Designing an antibody against Vibrio ribosome recycling factor

This site on Vibrio ribosome recycling factor poses a mixed chemical problem. Its helices, strands and loops place prolines, leucines and isoleucines among charges of both signs, so a binder must cover greasy surface without stranding polar groups away from water.

Target sequence: MSKNKISIPLPSLIHRIGGENAKCAKSIALQHQAELKRIRRSRNWQVTADFENLRAFSAALVEIDHETYQFIIKKIDERVEALRELHLPLSDQLSALILANPNITLNELMEKTNCTLAQARTARFEADVI

Starting antibody Fv: VH: EVQLLESGGGLVRPGGSLRLSCAASEFISNFLGLVWVRQAPGKGLEWVSAIDSDGGSTYYADSVKSRFTISRDNSKNTLYLQMNSLRAEDTAVYYCARDVSLFTLSLDLWGRGTLVTVSS VL: QSVLTQPPSVSAAPGQKVAVSCSGSSSNIGDGTVSWYQQLPGTAPKLLIYDNSNRPSGIPDRFSGSKSGTSATLGITGLQTGDEADYYCGTHDYSLDTGVFGGGTRLTVL

Predicted structure:
């Protein structure tokens, strides 16, 4: 995983969870090396941290009050999952798909990963050799 | 992964209407945004409209506001752009794209585009 | 006129390096995060850089991004003829409440 910081937009955070809860979440974020702040002249907030710290912040919110922080938790978890897919090397993506569905076709591999036919064949061959 | 395919483009006269569709090959219900971006022939990219996945918020460029309506049907994995009162300057290839987060403009998945020509 | 300003073109020889600039304002690049797109002739754009400096899987590390103040830069080293394309920066503008793109930069590899 990259050490680069990731920013997660939290549009209209106050309307979704309230001002007191946003202030509390900001405090919790600091404990996890995450910066939760309001975008100047905007109703939008964002939280910025590296990948590991975003996951830790989300997990902490689940422990503290899942219902109250549901909006933040969902935004972080969805962004983290999407970014994991963006960072996963193509060969690992193909291997994971074959492991999860051994009957997956070459066309399905290409459709799901946007890989070439040659790349899909190589992944199938390597999975079968093992 | 999701693949995006636009359709509904074509030739239309000024003042006419078209409805563009963007079909997703599989749907992942989440907070990811969907975006229309257009590109006039020989020109750069222009952001047109966006909709978030929870159905509550829609956004429009000033150049299309009140004439275009973005919508989505999650049961059909489809994004729509209803374009009314079309003008010559709306002539472009229209792309649909997935925004990894609605306010980052991180468009990680693009369709191939569909051409809209507005001409007499 | 684009909200974000990019040079119309840049060029360099194979193996060399270039930088593509993107200039904006506090309401877009300043407050937001910058993404970069490559558009090869006749194709849809492709994401190169997100969140200012991050590369998606499959983008080689000779592509890099950075942001300082209200400006961003795409760096490309080890230029290849296949890098000839149009390059766009993009971000959210919190004043307009829309996405915005630069006007694009045509890279020629000579």
């Amino acid at each position: 995983m990259s050490k680069n910081k990731i920013s997660i937009p939290l549009p209209s955070l106050i309307h979704r969870i309230g001002g007191e809860n946003a202030k509390c979440a900001k405090s919790i974020a600091l404990q996890h090396q995450a910066e939760l702040k309001r975008i100047r002249r905007s109703r939008n907030w964002q939280v910025t941290a590296d990948f590991e710290n975003l996951r830790a912040f989300s997990a902490a919110l689940v422990e503290i009050d899942h219902e109250t922080y549901q909006f933040i938790i969902k935004k972080i978890d969805e962004r983290v999952e999407a970014l994991r897919e963006l960072h996963l090397p193509l060969s690992d993506q193909l291997s994971a798909l074959i492991l999860a569905n051994p009957n997956i076709t070459l066309n399905e591999l290409m459709e799901k990963t946007n890989c070439t036919l040659a790349q899909a064949r190589t992944a199938r061959f390597e999975a079968d050799v093992i | 992964e999701v693949q995006l395919l636009e359709s509904g483009g074509g030739l239309v006269r000024p003042g006419g209407s078209l409805r563009l569709s963007c079909a997703a090959s599989e749907f992942i219900s989440n907070f990811l945004g969907l975006v229309w971006v257009r590109q006039a022939p020989g020109k750069g990219l222009e952001w047109v409209s966006a909709i978030d996945s929870d159905g509550g918020s829609t956004y429009y460029a000033d150049s299309v506001k009140s004439r275009f309506t973005i919508s989505r049907d999650n049961s059909k994995n489809t994004l729509y752009l209803q374009m009314n009162s079309l003008r010559a300057e709306d002539t472009a290839v229209y792309y649909c794209a997935r925004d990894v987060s609605l306010f980052t403009l991180s468009l990680d998945l693009w369709g191939r585009g569909t051409l809209v020509t507005v001409s007499s | 006129q684009s909200v974000l300003t990019q040079p119309p073109s840049v060029s360099a020889a194979p193996g060399q390096k270039v930088a593509v600039s993107c200039s904006g304002s506090s309401s877009n690049i300043g407050d937001g995060t910058v993404s970069w797109y490559q558009q090869l002739p006749g194709t849809a754009p492709k994401l190169l850089i997100y969140d200012n400096s991050n590369r998606p899987s499959g983008i080689p590390d000779r592509f890099s991004g950075s942001k300082s103040g209200t400006s961003a830069t795409l760096g490309i080293t080890g230029l290849q003829t296949g890098d000839e394309a149009d390059y766009y920066c993009g971000t959210h503008d919190y004043s307009l409440d829309t996405g915005v793109f630069g006007g694009g930069t045509r890279l020629t590899v000579l």

Residues are numbered sequentially along each chain, not by an antibody scheme. Each trial edits the best design so far, called the reference. Every structure and binding outcome here is computed, and none is measured.

Trial 1. Problem: If heavy-chain S57D is the only difference from the reference, does predicted binding stay the same? Solution: No, it increases. In CDR-H2, serine has no steady contact, whereas aspartate forms a salt bridge with target R16. The pose also shifts, pairing heavy-chain D52 with target K75 and adding hydrogen bonds to target E78 and Q93, so the benefit may be spread out. The edit is kept.

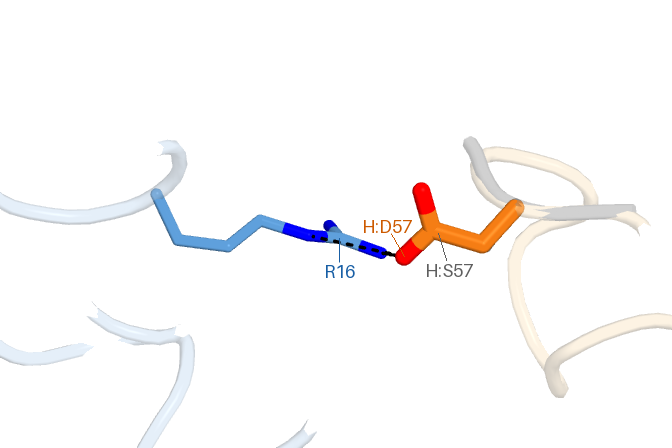
Heavy-chain S57D near target R16, with the old binder laid onto the new pose, the old side chain gray, the new one orange and target residues blue. Only one of the repeated predictions is pictured each time, with dashes for its possible hydrogen bonds; a bond that most other predictions lack is treated as absent in the text.

Trial 2. Problem: Is heavy-chain S101Y deleterious to predicted binding? Solution: Yes, severely. This CDR-H3 serine only grazes target I8, P9 and R79, and with tyrosine the complex cannot be modelled confidently. The ring probably needs more room than is available.

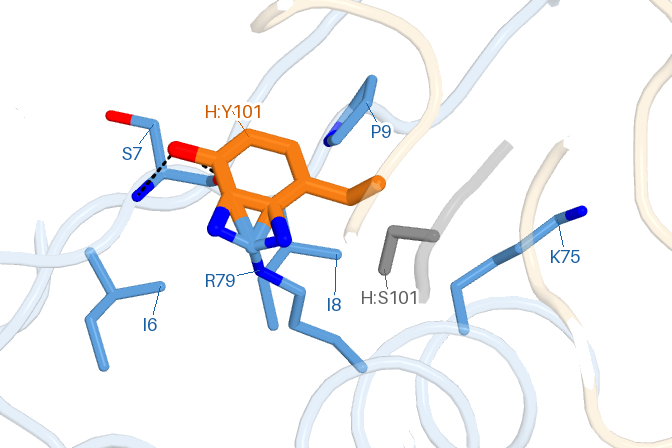
Heavy-chain S101Y with target I8, P9 and R79.

Trial 3. Problem: How does heavy-chain S101T + heavy-chain F103D + light-chain S27P + light-chain P56I stack up against the reference? Solution: Far behind in predicted binding, with no reliable pose. In the reference, heavy-chain F103 rests on target P9 and P11, and light-chain P56 on target L86, while both serines make glancing contacts. Putting a charge against the prolines is a plausible cost, but no edit is isolated.

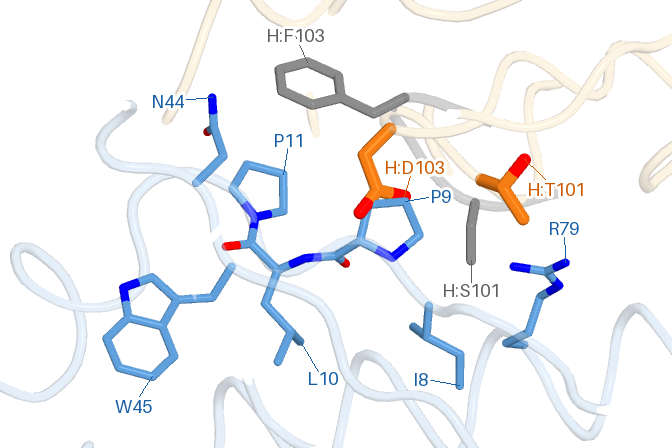
Heavy-chain F103D + S101T near target P9, P11 and R79, with the variant laid onto the earlier design's pose.

Trial 4. Problem: With heavy-chain G56D alone, is binding expected to hold steady? Solution: No, it decreases. The CDR-H2 glycine brushes target R16, but aspartate finds no steady partner. Heavy-chain L32 gains contact with target A82, while heavy-chain D52 loses its salt bridge to target K75. The extra charge may unsettle an already acidic loop.

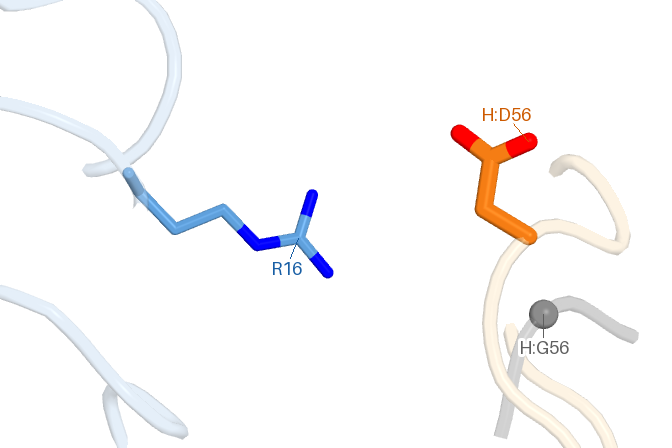
Heavy-chain G56D with target R16.

Trial 5. Problem: Does light-chain Y50E harm predicted binding? Solution: Yes, greatly, and no dependable pose emerges. This framework tyrosine lies against target L83, L86 and H87 and hydrogen-bonds to the histidine. Glutamate likely fails because it replaces a broad ring with a charge beside two leucines.

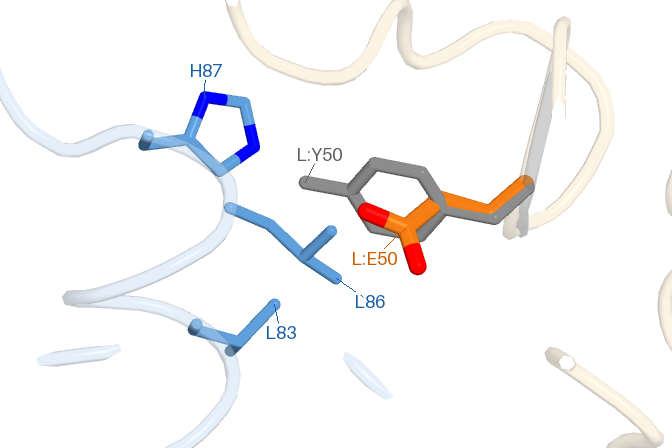
Light-chain Y50E near target L83, L86 and H87, with the variant laid onto the earlier design's pose.

Trial 6. Problem: How does heavy-chain L32P compare with the reference? Solution: It is ahead in predicted binding. Both residues pack against target E78, and the variant loses the salt bridge to target K75 and the hydrogen bond to target Q93. The contacts do not explain the gain, though proline may stiffen CDR-H1 usefully. The edit carries forward.

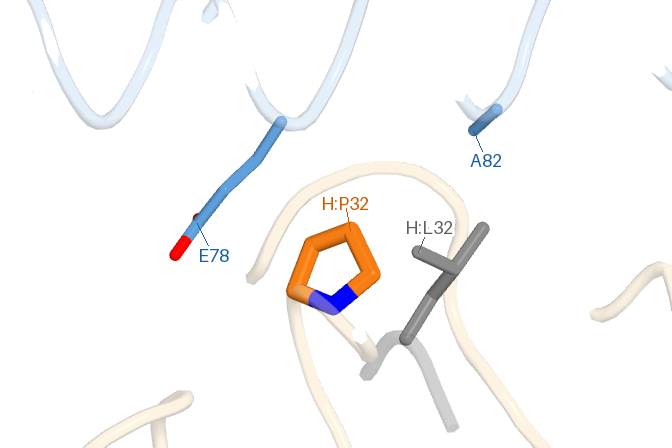
Heavy-chain L32P with target E78 and A82.

Trial 7. Problem: If heavy-chain S53E + heavy-chain Y59F + heavy-chain V100M + light-chain T33L are the only changes, does predicted binding stay the same? Solution: No, it falls sharply, leaving the pose uncertain. In the reference, heavy-chain S53 hydrogen-bonds to target E78 and heavy-chain V100 contacts target R79 and A82; the other two skim target P11 and S7. A glutamate facing target E78 could repel it, but any of the edits may contribute.

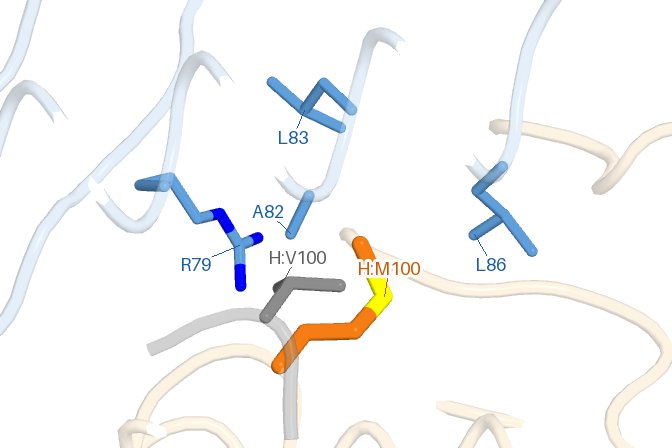
Heavy-chain V100M with target R79, A82, L83 and L86.

Trial 8. Problem: Is heavy-chain F103Y deleterious to predicted binding? Solution: Yes, strongly. Phenylalanine covers target P9, P11 and N44, while tyrosine yields no trustworthy pose. The only addition is a hydroxyl, which suggests little tolerance here for extra reach or polarity on the ring.

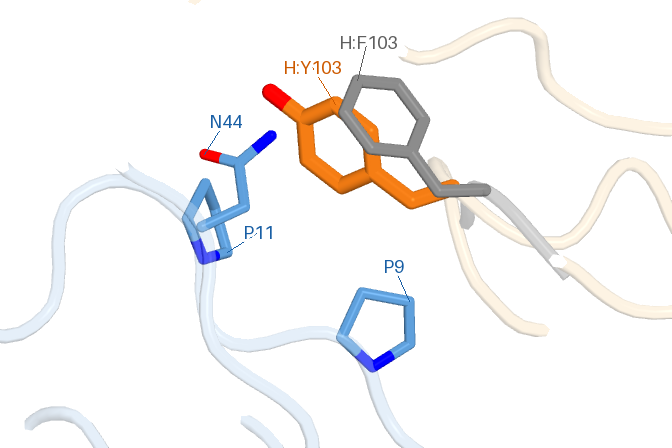
Heavy-chain F103Y with target P9, P11 and N44.

Trial 9. Problem: How does heavy-chain S101Y stack up against the current reference? Solution: Far behind in predicted binding, again without a credible pose. The serine now packs against target R79 and hydrogen-bonds to it. The same result in two backgrounds supports the idea of a cramped position.

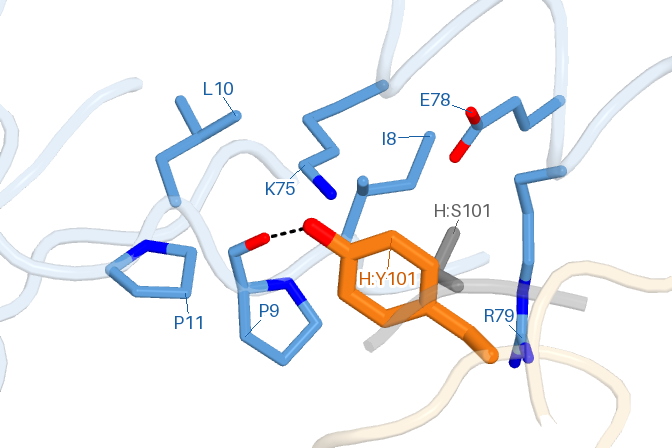
Heavy-chain S101Y with target P9, E78 and R79.

Trial 10. Problem: With heavy-chain T104F alone, does modelled binding stay level? Solution: No, it drops steeply. Phenylalanine keeps threonine's contact with target P9 and adds target S7, and the salt bridge to target K75 returns. However, heavy-chain V100 leaves target R79, light-chain D31 leaves target I39, and light-chain Y94 leaves target N44. The ring seems to wedge neighbouring contacts apart.

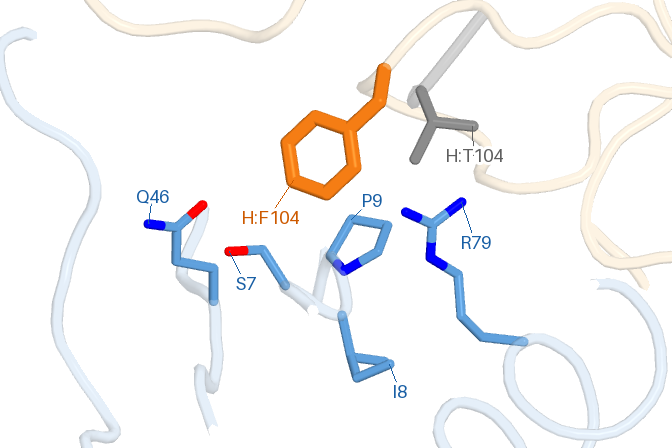
Heavy-chain T104F with target S7, P9 and R79.

Trial 11. Problem: Does heavy-chain G56D + heavy-chain V100L + heavy-chain L102I + light-chain H92W harm predicted binding? Solution: No, the set is advantageous. Heavy-chain L100 contacts target R79 and L83, where valine met R79 and A82, and its backbone hydrogen-bonds to that arginine. Heavy-chain 102 still grazes target P9 and P11, and the other two positions have no steady contact before or after. Elsewhere, contacts form with target K5, I6 and A82, while heavy-chain D52 loses a salt bridge to target R16. Leucine's longer reach may help, but no edit can claim the credit. All four are kept, including G56D, which was unfavorable alone.

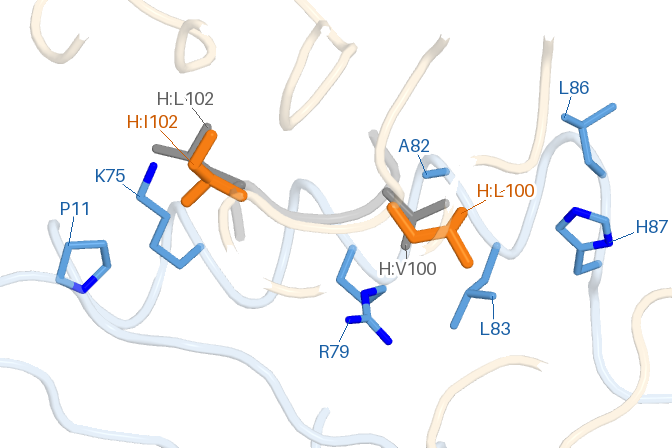
Heavy-chain V100L + L102I with target P11, R79 and L83.

Trial 12. Problem: Where does heavy-chain L100Y stand against the reference? Solution: Far behind in predicted binding, with no reliable pose. Leucine fits against target R79 and L83, and a rigid, hydroxyl-tipped ring is probably too bulky for that helical surface.

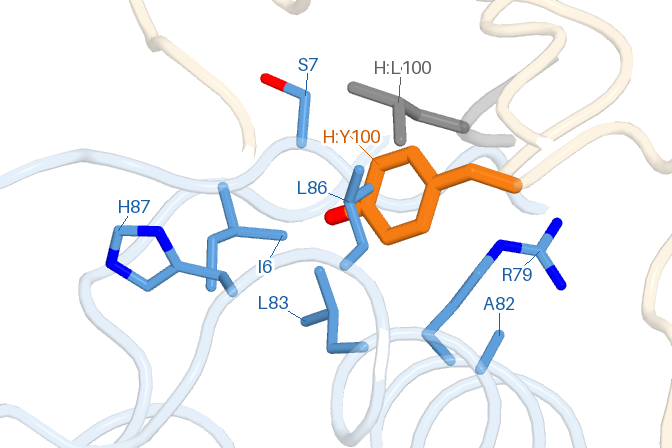
Heavy-chain L100Y with target R79, A82, L83 and L86.

Trial 13. Problem: If heavy-chain F103M is the only difference, does predicted binding stay the same? Solution: No, it increases. Methionine touches the same target P9, P11 and N44 as phenylalanine. The salt bridge to target K75 re-forms, while heavy-chain L100 loses its backbone hydrogen bond and light-chain Y94 leaves target N44. A flexible nonpolar chain may settle over the prolines more easily than a ring. This becomes the reference.

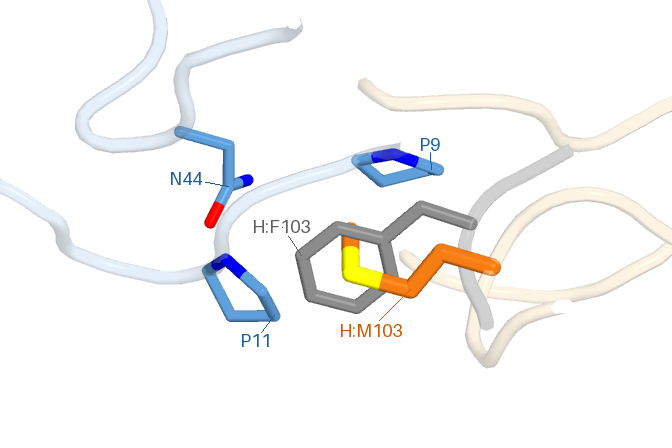
Heavy-chain F103M with target P9, P11 and N44.

Trial 14. Problem: Is heavy-chain N30Y + heavy-chain R98F + light-chain P56L + light-chain Y94Q deleterious to predicted binding? Solution: Yes. Heavy-chain 30 loses a faint contact with target E78, and heavy-chain 98 trades a salt bridge with target E85 for packing on A82. Light-chain 56 moves from target L86 to H87, and heavy-chain L100 and D108 also leave target L86. Light-chain Q94 retains target I39 and adds hydrogen bonds to target S42 and N44. Those gains apparently cannot offset the losses, though the edits are not separated.

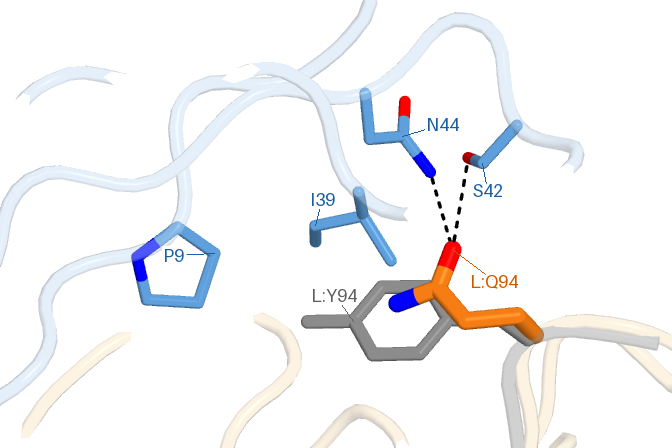
Light-chain Y94Q with target I39, S42 and N44.

Trial 15. Problem: How does heavy-chain N30K stack up against the reference? Solution: Roughly level in predicted binding, so it is not kept. The CDR-H1 asparagine brushes target E78, but lysine makes no steady contact despite its opposite charge. Light-chain Y94 regains target N44, while light-chain D31 loses its salt bridge to target R40. The position appears peripheral.

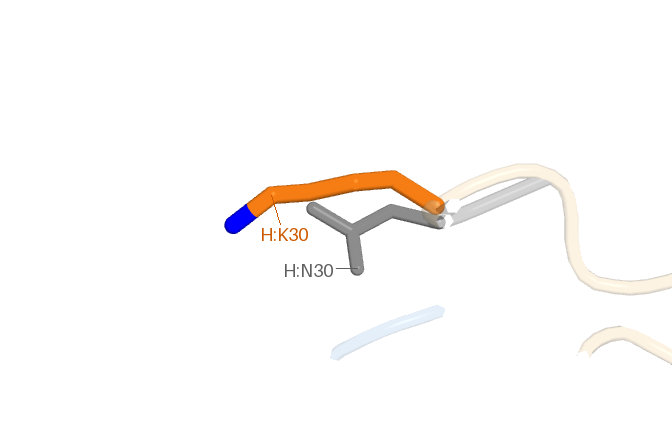
Heavy-chain N30K, with the old binder laid onto the new pose and no target residue close enough to draw.

Trial 16. Problem: With light-chain D31E alone, is binding expected to stay the same? Solution: Yes, approximately, and the reference stands. In CDR-L1, glutamate keeps aspartate's packing on target I39 but lacks its salt bridge to target R40. That pairing probably contributes little.

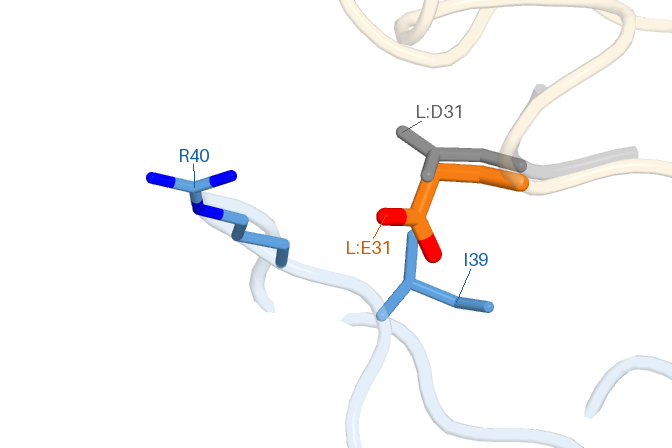
Light-chain D31E with target I39 and R40.

Trial 17. Problem: Does light-chain D51W harm predicted binding? Solution: Yes, severely, and the pose becomes uncertain. This CDR-L2 aspartate packs against target I6, hydrogen-bonds to the backbone of target S7 and forms a salt bridge with target R79. Tryptophan removes the charge and likely crowds the space between strand and helix.

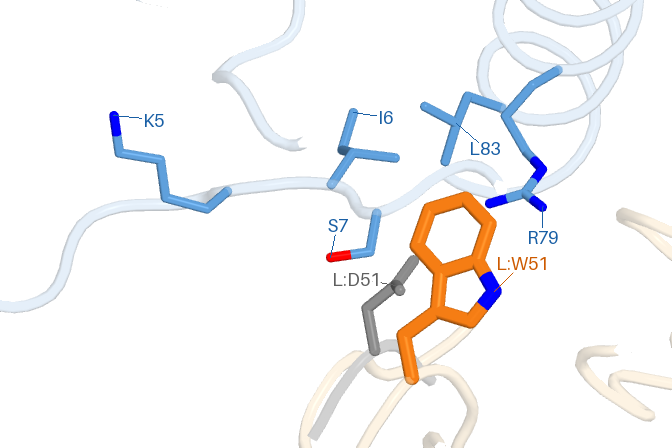
Light-chain D51W with target I6, S7 and R79.

The best design comes from trial 13. It carries heavy-chain L32P + G56D + S57D + V100L + L102I + F103M and light-chain H92W. Its interface is modelled confidently, and its predicted binding is far better than the start's.

Final sequence: VH: EVQLLESGGGLVRPGGSLRLSCAASEFISNFPGLVWVRQAPGKGLEWVSAIDSDGDDTYYADSVKSRFTISRDNSKNTLYLQMNSLRAEDTAVYYCARDLSIMTLSLDLWGRGTLVTVSS VL: QSVLTQPPSVSAAPGQKVAVSCSGSSSNIGDGTVSWYQQLPGTAPKLLIYDNSNRPSGIPDRFSGSKSGTSATLGITGLQTGDEADYYCGTWDYSLDTGVFGGGTRLTVL

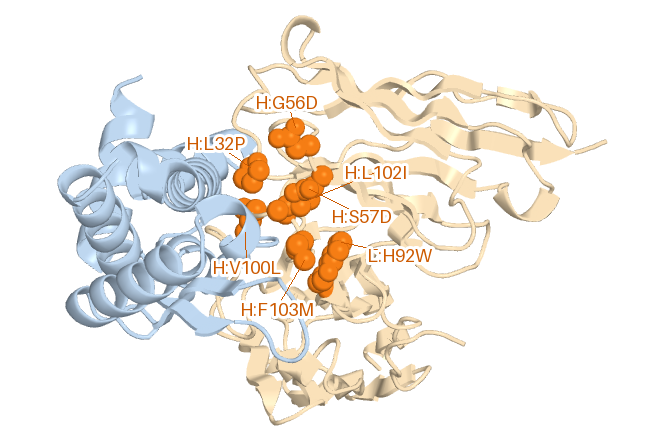
The final complex, with the target pale blue, the binder pale orange and side chains that differ from the start as orange spheres.

The predictions favor compact or flexible side chains in CDR-H3: leucine at heavy-chain 100 against target R79, A82 and L86, serine at 101 bonding to target R79, methionine at 103 over target P9 and P11, and threonine at 104 beside target P9. They also favor proline at heavy-chain 32, tyrosine at light-chain 50 against target L83, L86 and H87, and aspartates at light-chain 51 and heavy-chain 57, facing target R79 and R16. Heavy-chain D52, D54 and R98 add salt bridges to target K75, K74 and E85, though these are not tested singly.

The predictions argue against tyrosine at heavy-chain 100, 101 or 103, phenylalanine at heavy-chain 104, glutamate at light-chain 50 and tryptophan at light-chain 51. On this target, they favor charges with a nearby partner and nonpolar side chains that fit without displacing their neighbours.